# Designing a nanobody against ribosomal protein L29

The target is 50S ribosomal protein L29 from Bdellovibrionota.

Target sequence: MEDAKYLSKEDKAKMEALKKELEVLKAEHKDFAKNKGGLTPEQRETWRVNSQRTNQVHIEIKDLRHKNILEAGK

Starting nanobody: EVQLAESGGGLVEPGGSLRLSCAASGRTISTYYMGWGRQAPGKQRELVATISLNGRAYYVDSVKGRFTISRDNAKNTVYLQMNSLKPEDTAVYYCNADSVYSDSPEGGSWGQGTQVTVSS

Computed backbone of the complex, before any changes:
Amino acid sequence: MEDAKYLSKEDKAKMEALKKELEVLKAEHKDFAKNKGGLTPEQRETWRVNSQRTNQVHIEIKDLRHKNILEAGK
Amino acid sequence: EVQLAESGGGLVEPGGSLRLSCAASGRTISTYYMGWGRQAPGKQRELVATISLNGRAYYVDSVKGRFTISRDNAKNTVYLQMNSLKPEDTAVYYCNADSVYSDSPEGGSWGQGTQVTVSS
């Protein structure tokens, strides 16, 4: 159950953009994981950067959700 | 799986203070958003305070300025300092642990609860 209420149109747009980015990152991770034994050093570095961004996107989504759950009604 | 044990509840007069503690075990809380919810008789449980893994706190308006959530990752423990308590704060208070990676709508795991009663 996602929080459908947002404090502003900007918060709604930001959440939608983060979720779209997360979907792309998850798909890229799956592609890397399928072929992890055959990755070049450059591809392994790209996967590492992808993983770091994935973690950060999770944090941003969670921060925005807590902001909207707790502070909605102001 | 993370287990949560709340303590510190009790009976207090209006205007009084209580400090709740939540001891986590089974997992370190370092990658969890931690929180406190409460459930008054006949009502749904509601989050009242949460704290990010980086220490940023969020509060509902009804407790802002009176309640302070904090975390001590080294002790695997979360606290709720409750000041200027009012009768409407009477509820069972539950600790909440929500993994940053979880997409659970209920916000992860909940403890067993500790009763807070504010009565004149």
């Amino acid at each position: 159950m996602e929080d459908a209420k947002y404090l502003s149109k900007e918060d709604k747009a930001k959440m939608e953009a983060l979720k779209k980015e997360l979907e792309v990152l998850k798909a890229e991770h799956k592609d890397f994981a399928k072929n992890k034994g055959g990755l070049t050093p450059e591809q392994r570095e790209t996967w590492r950067v992808n993983s770091q961004r994935t973690n950060q996107v999770h944090i941003e989504i969670k921060d925005l959700r807590h902001k909207n759950i707790l502070e909605a009604g102001k | 799986e993370v287990q949560l044990a709340e303590s510190g509840g009790g009976l207090v007069e209006p205007g009084g203070s209580l400090r709740l503690s939540c001891a986590a075990s089974g997992r370190t809380i370092s990658t969890y958003y931690m929180g406190w919810g409460r459930q008054a008789p006949g009502k749904q449980r509601e989050l009242v305070a949460t704290i990010s893994l980086n220490g940023r706190a969020y509060y509902v308006d009804s407790v802002k300025g009176r309640f302070t959530i904090s975390r001590d990752n080294a002790k695997n423990t979360v606290y709720l300092q409750m000041n200027s308590l009012k009768p409407e704060d009477t509820a069972v208070y539950y600790c909440n642990a929500d993994s940053v990676y979880s997409d659970s709508p209920e916000g992860g795991s909940w403890g067993q609860g500790t009763q807070v009663t504010v009565s004149s």

Every structure and every effect on binding described here is a computer prediction, not a laboratory measurement.

## CDR2 and the middle of CDR3

In the starting binder, Y58 lies against target H66, K67 and L70, Y59 grazes target L70 and E71, and V100 rests on target H58 and I59. How, does Y58D/Y59W/V100H change binding?

Prediction: It erodes binding severely compared with the starting design, which remains the incumbent. The mutant cannot be placed reliably on the target, and with three replacements at once we cannot yet assign blame.

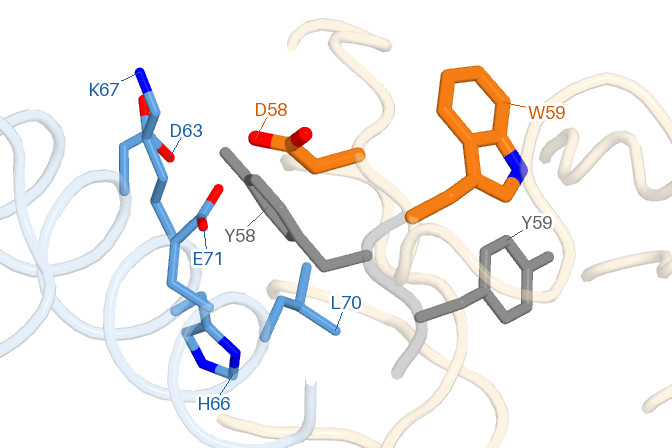
Y58D and Y59W near target D63, H66, K67, L70 and E71, with old side chains in gray, new ones in orange and target residues in blue. Throughout, dashed lines are the polar contacts of just the one model drawn; only those that persist from model to model count as bonds in the text.

Binder S52, in CDR2, only brushes target D63. Is S52N an upgrade over the incumbent?

Prediction: No, it is a steep downgrade. No dependable complex emerges. So faint a contact does not explain the loss, though there may be too little room here for asparagine's larger amide.

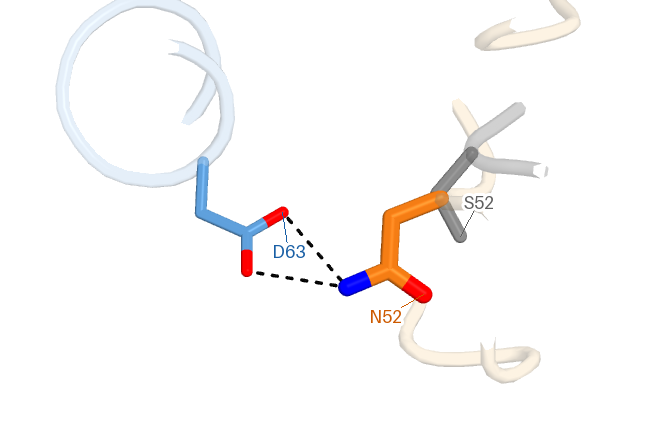
S52N beside target D63.

Return to binder Y58 and its ring against target H66, K67 and L70. What verdict would you give Y58D alone?

Prediction: Unfavourable; binding goes far down. This replacement is enough to leave the docking uncertain, without its two earlier companions. A short carboxylate probably cannot cover the stretch of target helix that tyrosine reaches.

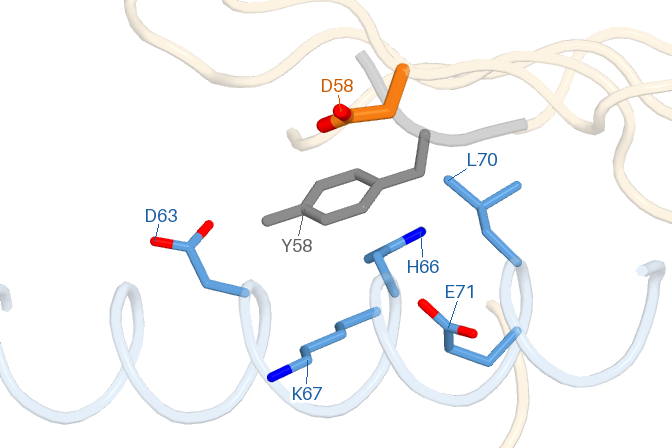
Y58D with target D63, H66, K67, L70 and E71.

In CDR3, binder Y101 leans on target N55 and H58. By your best estimate, does Y101I strengthen, weaken or preserve binding?

Prediction: It weakens binding, so the incumbent stays. Isoleucine still meets target H58 but loses target N55. A compact, branched side chain seems unable to span this turn of helix as the long, flat tyrosine does.

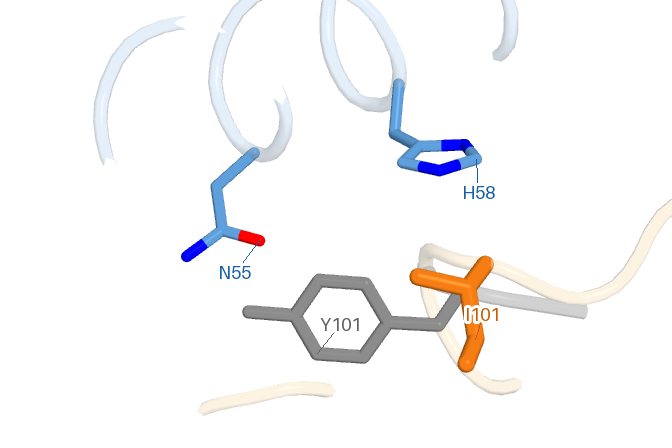
Y101I next to target N55 and H58.

Alanine would trim binder Y58 to a methyl group, removing the ring that covers target H66, K67 and L70 without adding charge. What does Y58A do to binding?

Prediction: It erodes binding sharply. The mutant finds no convincing position on the target. Since neutral alanine fails as aspartate does, charge alone is an unlikely explanation, and the lost reach and surface of tyrosine probably matter.

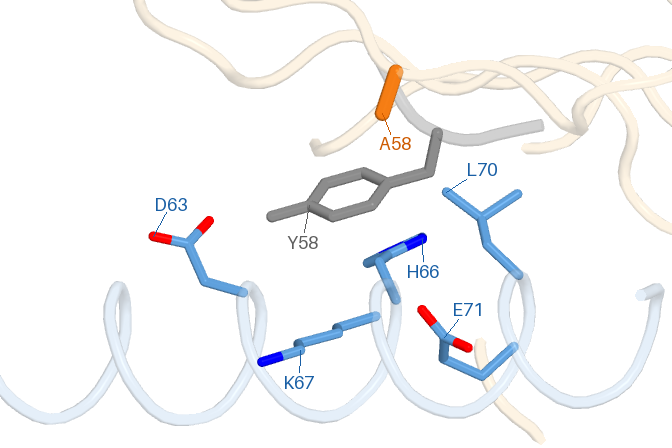
Y58A with target D63, H66, K67, L70 and E71.

## The CDR1 ring and neighbouring CDR2

Binder Y33 nestles among target K62, D63 and H66, hydrogen bonding to target D63 and the backbone of target I59. Is Y33W an upgrade?

Prediction: No, it is a major downgrade. The binding arrangement becomes unresolved. Tryptophan is still aromatic, but its double ring may be too bulky for a site that holds tyrosine closely.

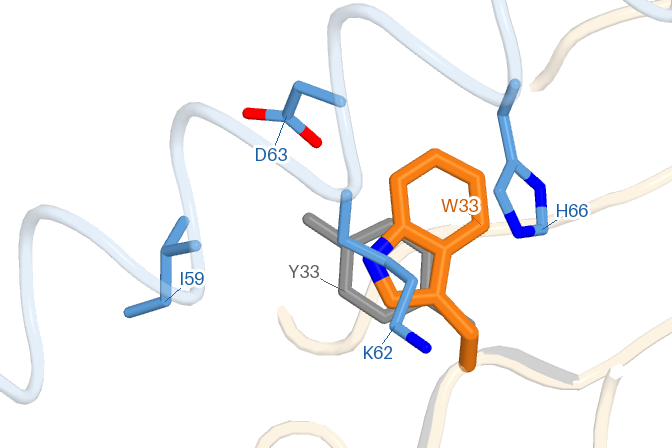
Y33W laid onto the incumbent's pose, among target I59, K62, D63 and H66.

Now combine a change at the closely held binder Y33 with two at the margins, where binder Y59 skims target L70 and E71 and binder S104 skims target R65. What is your verdict on Y33H/Y59V/S104G?

Prediction: Unfavourable; binding drops a long way. There is no trustworthy complex to inspect. The smaller, more polar histidine may fill tyrosine's place poorly, but either of the other replacements could contribute.

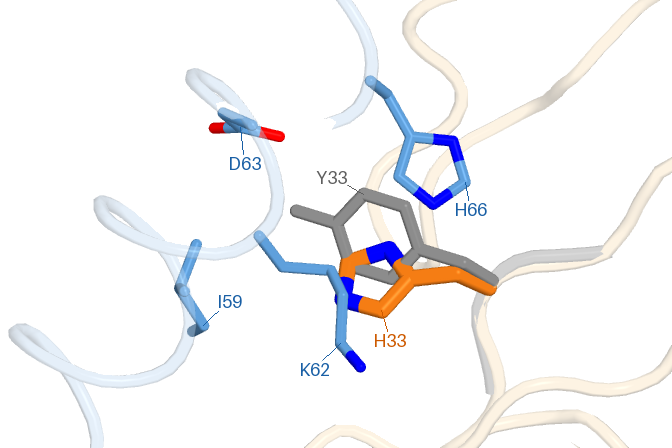
Y33H superimposed on the incumbent's pose, with target I59, K62, D63 and H66.

Binder N54, in CDR2, makes no lasting contact with the target. Would you expect N54G to strengthen, weaken or preserve binding?

Prediction: It weakens binding. Glycine makes no lasting contact either, so the interface offers no explanation. One possibility is that its flexible backbone loosens the loop.

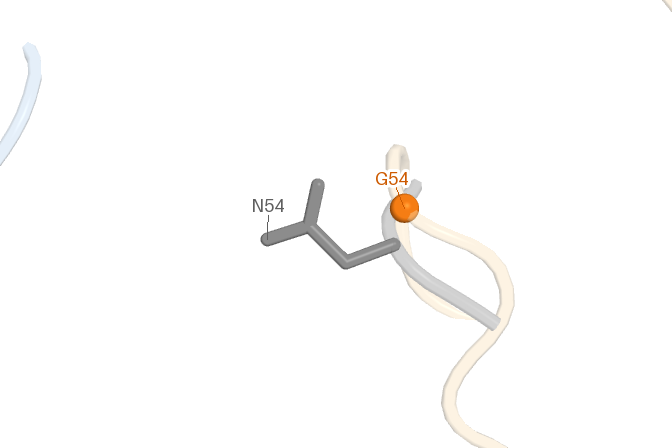
N54G, with no target residue near enough to draw.

## CDR3 and its partners along the target helix

Binder V100 sits against target H58 and I59. Threonine has nearly the same shape, with a hydroxyl in place of one methyl. How does V100T change binding?

Prediction: It boosts binding, and this mutant becomes the incumbent. T100 stays against target I59 but no longer rests on target H58. That alone does not explain a gain; perhaps the hydroxyl suits a partly exposed spot while the remaining methyl serves the isoleucine.

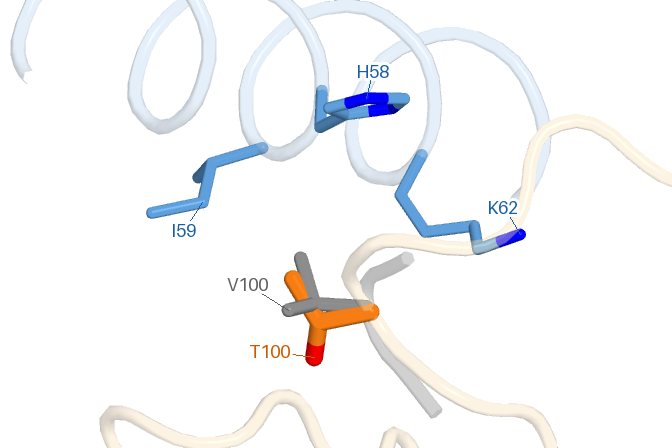
V100T beside target H58, I59 and K62.

In this incumbent, binder Y33 contacts target K62, D63 and H66, binder T100 meets target I59, and binder Y101 covers target N55 and H58. Is Y33N/T100E/Y101L an upgrade?

Prediction: No, it is a heavy downgrade. The mutant has no well-defined seat on the target. Removing two rings while placing a charge near the hydrophobic target I59 could plausibly do this, though the effects cannot be separated.

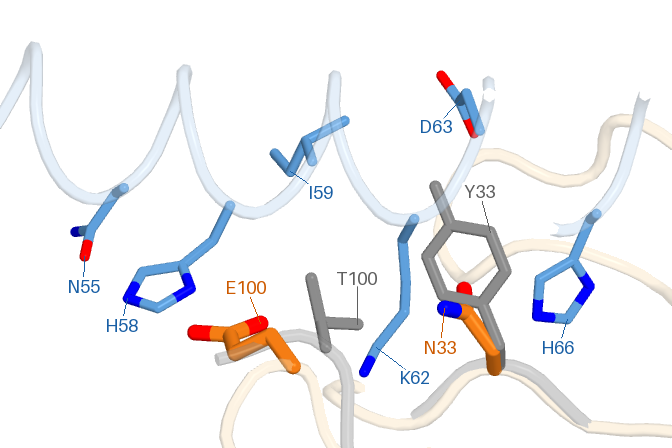
Y33N and T100E overlaid on the incumbent's pose, with target N55, H58, I59, K62, D63 and H66.

Binder S99 hydrogen bonds to target K62 through its backbone. Change it together with binder Y33, beside that same lysine, and binder Y101, on target N55 and H58. What verdict does Y33K/S99Y/Y101S deserve?

Prediction: Unfavourable; binding falls steeply. No credible docking remains. The same two tyrosines are gone again, which makes them reasonable suspects, but the result says little about any single replacement.

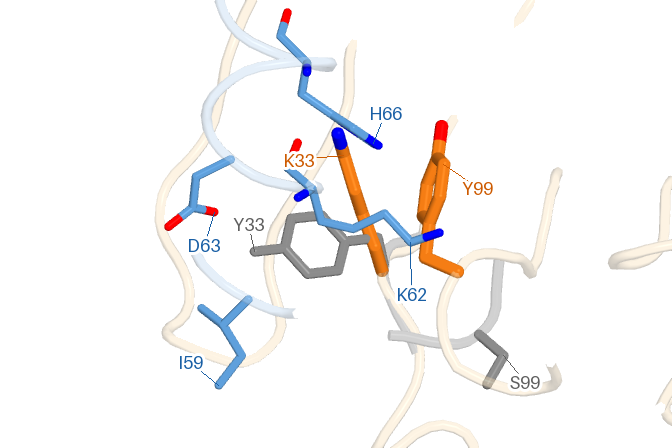
Y33K and S99Y laid onto the incumbent's pose, near target I59, K62, D63 and H66.

Binder T100 touches target I59, and serine would keep its hydroxyl while dropping its methyl. What is your estimate for T100S: stronger, weaker or unchanged binding?

Prediction: Much weaker, by this estimate. The nanobody's placement is no longer reliable. Both valine and threonine support a defined complex, so a branched side chain with a methyl to offer target I59 appears important.

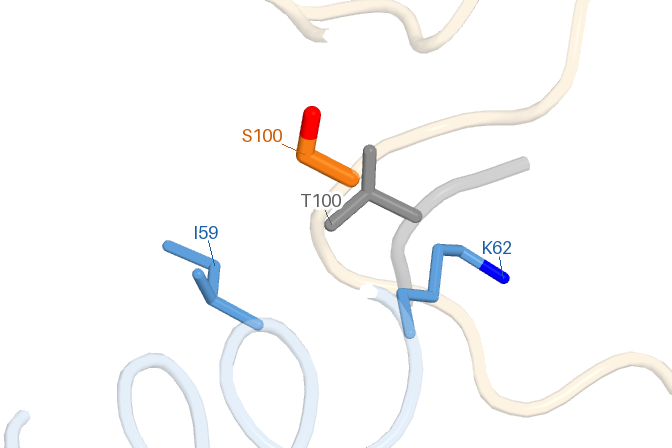
T100S beside target I59 and K62.

Binder D98 forms a salt bridge with target K62, binder Y33 hydrogen bonds to target D63, and binder Y58 lies over target H66, K67 and L70. Does Y33E/Y58W/D98T improve on the incumbent?

Prediction: No, it is a large downgrade. The complex cannot be modelled with confidence. Threonine cannot form the salt bridge, glutamate may be repelled by target D63, and tryptophan adds bulk, but none of these effects is isolated.

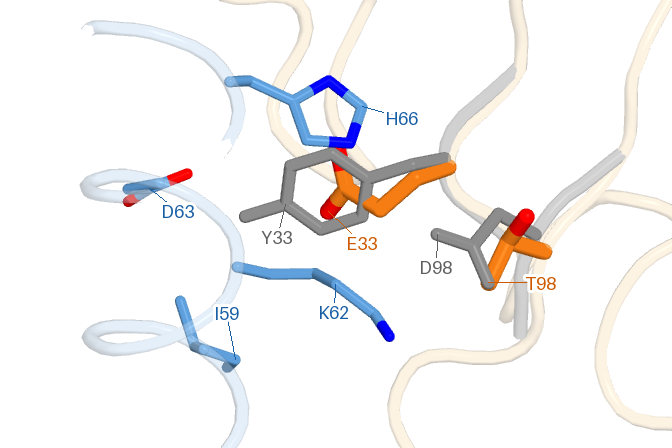
Y33E and D98T superimposed on the incumbent's pose, with target I59, K62, D63 and H66.

Binder Y101 still rests on target N55 and H58, but its neighbour is now T100. What verdict would you give Y101I in this setting?

Prediction: Unfavourable; binding goes far down. This time no stable placement is found at all. Tyrosine is preferred in both backgrounds, and the loop may depend on it more once position 100 is threonine.

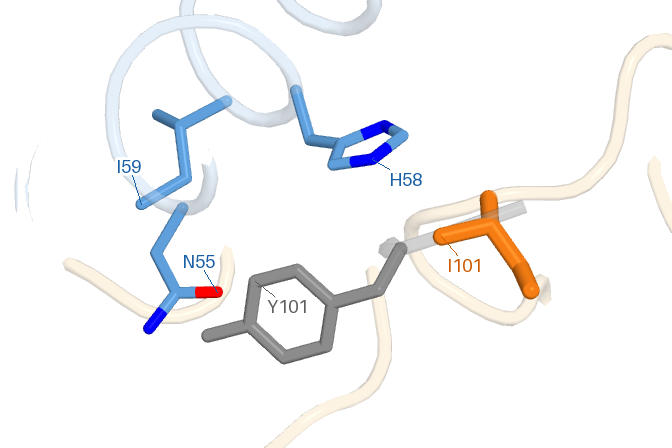
Y101I with target N55, H58 and I59.

## Around target K62, D63 and K67

Binder Y33 sits among target K62, D63 and H66, with its hydrogen bond to D63. Binder Y58 covers target H66, K67 and L70, while binder S104 only grazes target K62 and R65. Does Y33F/Y58R/S104E strengthen, weaken or preserve binding?

Prediction: It strengthens binding, and all three replacements join V100T in the incumbent. F33 gives up the hydrogen bond but keeps the ring's neighbours and adds target I59. R58 forms a salt bridge with target D63 and lies along target K67, while E104 has no persistent partner.

Elsewhere, binder R56 also pairs with target D63, binder L47 reaches target I69, and binder V60 reaches target G73. The hydrogen bonds from binder T50 to target H66 and from the backbone of binder S102 to target K62 disappear. Perhaps the arginines take over the acidic D63, making the tyrosine hydroxyl dispensable, but the credit belongs to the three replacements together.

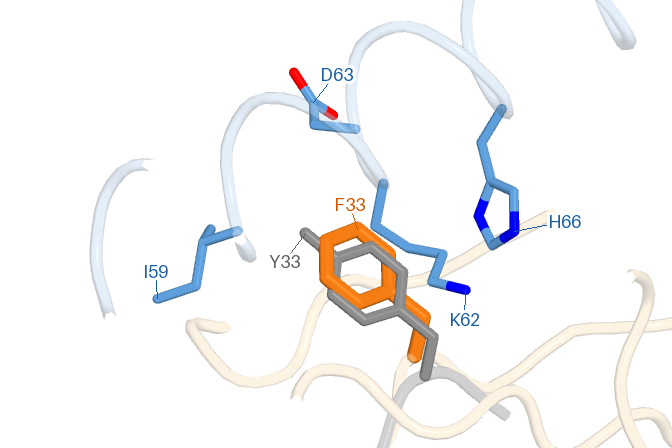
Y33F among target I59, K62, D63 and H66.

Binder S99 still holds target K62 through a backbone hydrogen bond. How does S99Y on its own change binding?

Prediction: It boosts binding and is carried forward. Y99 keeps the same bond, which needs no particular side chain. Binder R58 now lies near the like charge of target K67, and binder T100 loses a contact with target H58 that it had regained. These shifts do not explain the gain, so the ring may act through the shape of the loop. Notice that S99Y also appears in an earlier, losing triple: a group's result need not apply to each member.

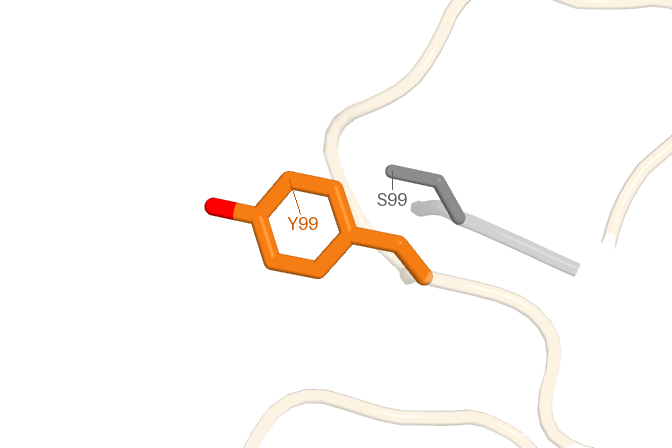
S99Y, with no target residue close enough to show.

Binder R58 pairs with target D63 but also lies against the positively charged target K67. Is the charge reversal R58E an upgrade?

Prediction: No, it is a downgrade, and arginine stays. E58 rests on target L70 and loses the bridge to target D63. Binder D61 gains contact and a salt bridge with target K74, and binder D103 gains a backbone hydrogen bond to target R65, but these apparently do not compensate. Pairing with D63 seems to be worth more than relieving the repulsion from K67.

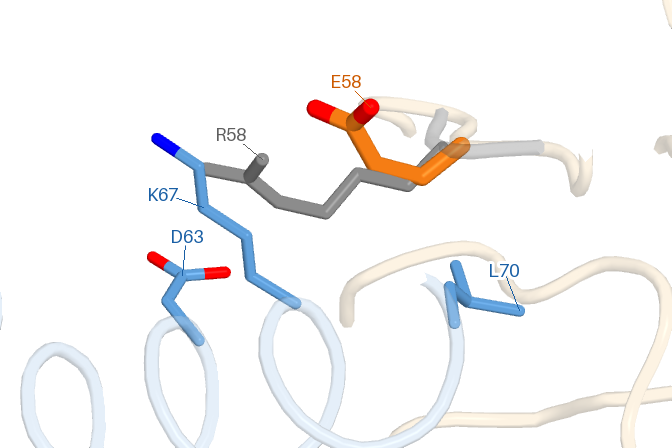
R58E with target D63, K67 and L70.

## The whole interface

The best design carries Y33F/Y58R/S99Y/V100T/S104E. It is predicted to bind far better than the starting nanobody, and its interface is modelled with confidence.

Final sequence: EVQLAESGGGLVEPGGSLRLSCAASGRTISTYFMGWGRQAPGKQRELVATISLNGRARYVDSVKGRFTISRDNAKNTVYLQMNSLKPEDTAVYYCNADYTYSDEPEGGSWGQGTQVTVSS

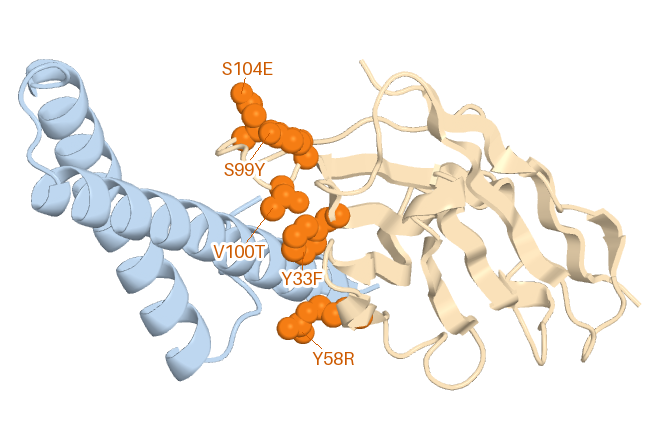
The whole final complex, with the target in pale blue, the binder in pale orange and side chains that differ from the start as orange spheres.

So what does this target want? The predictions favour a binder that follows its helical face from N55 to G73, covering the nonpolar patches and pairing the charges between them. At the centre, they favour a six-membered aromatic ring at binder position 33, against target I59, K62, D63 and H66. Around it, binder D98 answers target K62 and hydrogen bonds to target H66, while binder R56 and R58 answer target D63. Position 58 does best with a side chain that has reach: tyrosine for covering the helix, or arginine in the company of F33 and E104.

In CDR3, the predictions favour tyrosine at 99, a small branched residue at 100 against target I59, preferably threonine, and tyrosine at 101 across target N55 and H58. Binder L47, T50 and V60 cover target L70, and binder D103 pairs with target K26, although no mutant tests those positions. Binder E104 makes a backbone hydrogen bond to target R65 in the final complex, but its own contribution is unknown.

The predictions argue against tryptophan at binder position 33, alanine or an acid at 58, serine at 100 and isoleucine at 101. Histidine, asparagine and charged residues at 33 also fare badly, though they appear only in combinations. Finally, the predictions favour keeping binder S52 and N54, where the replacements tried are costly even though the original residues make little or no contact with the target.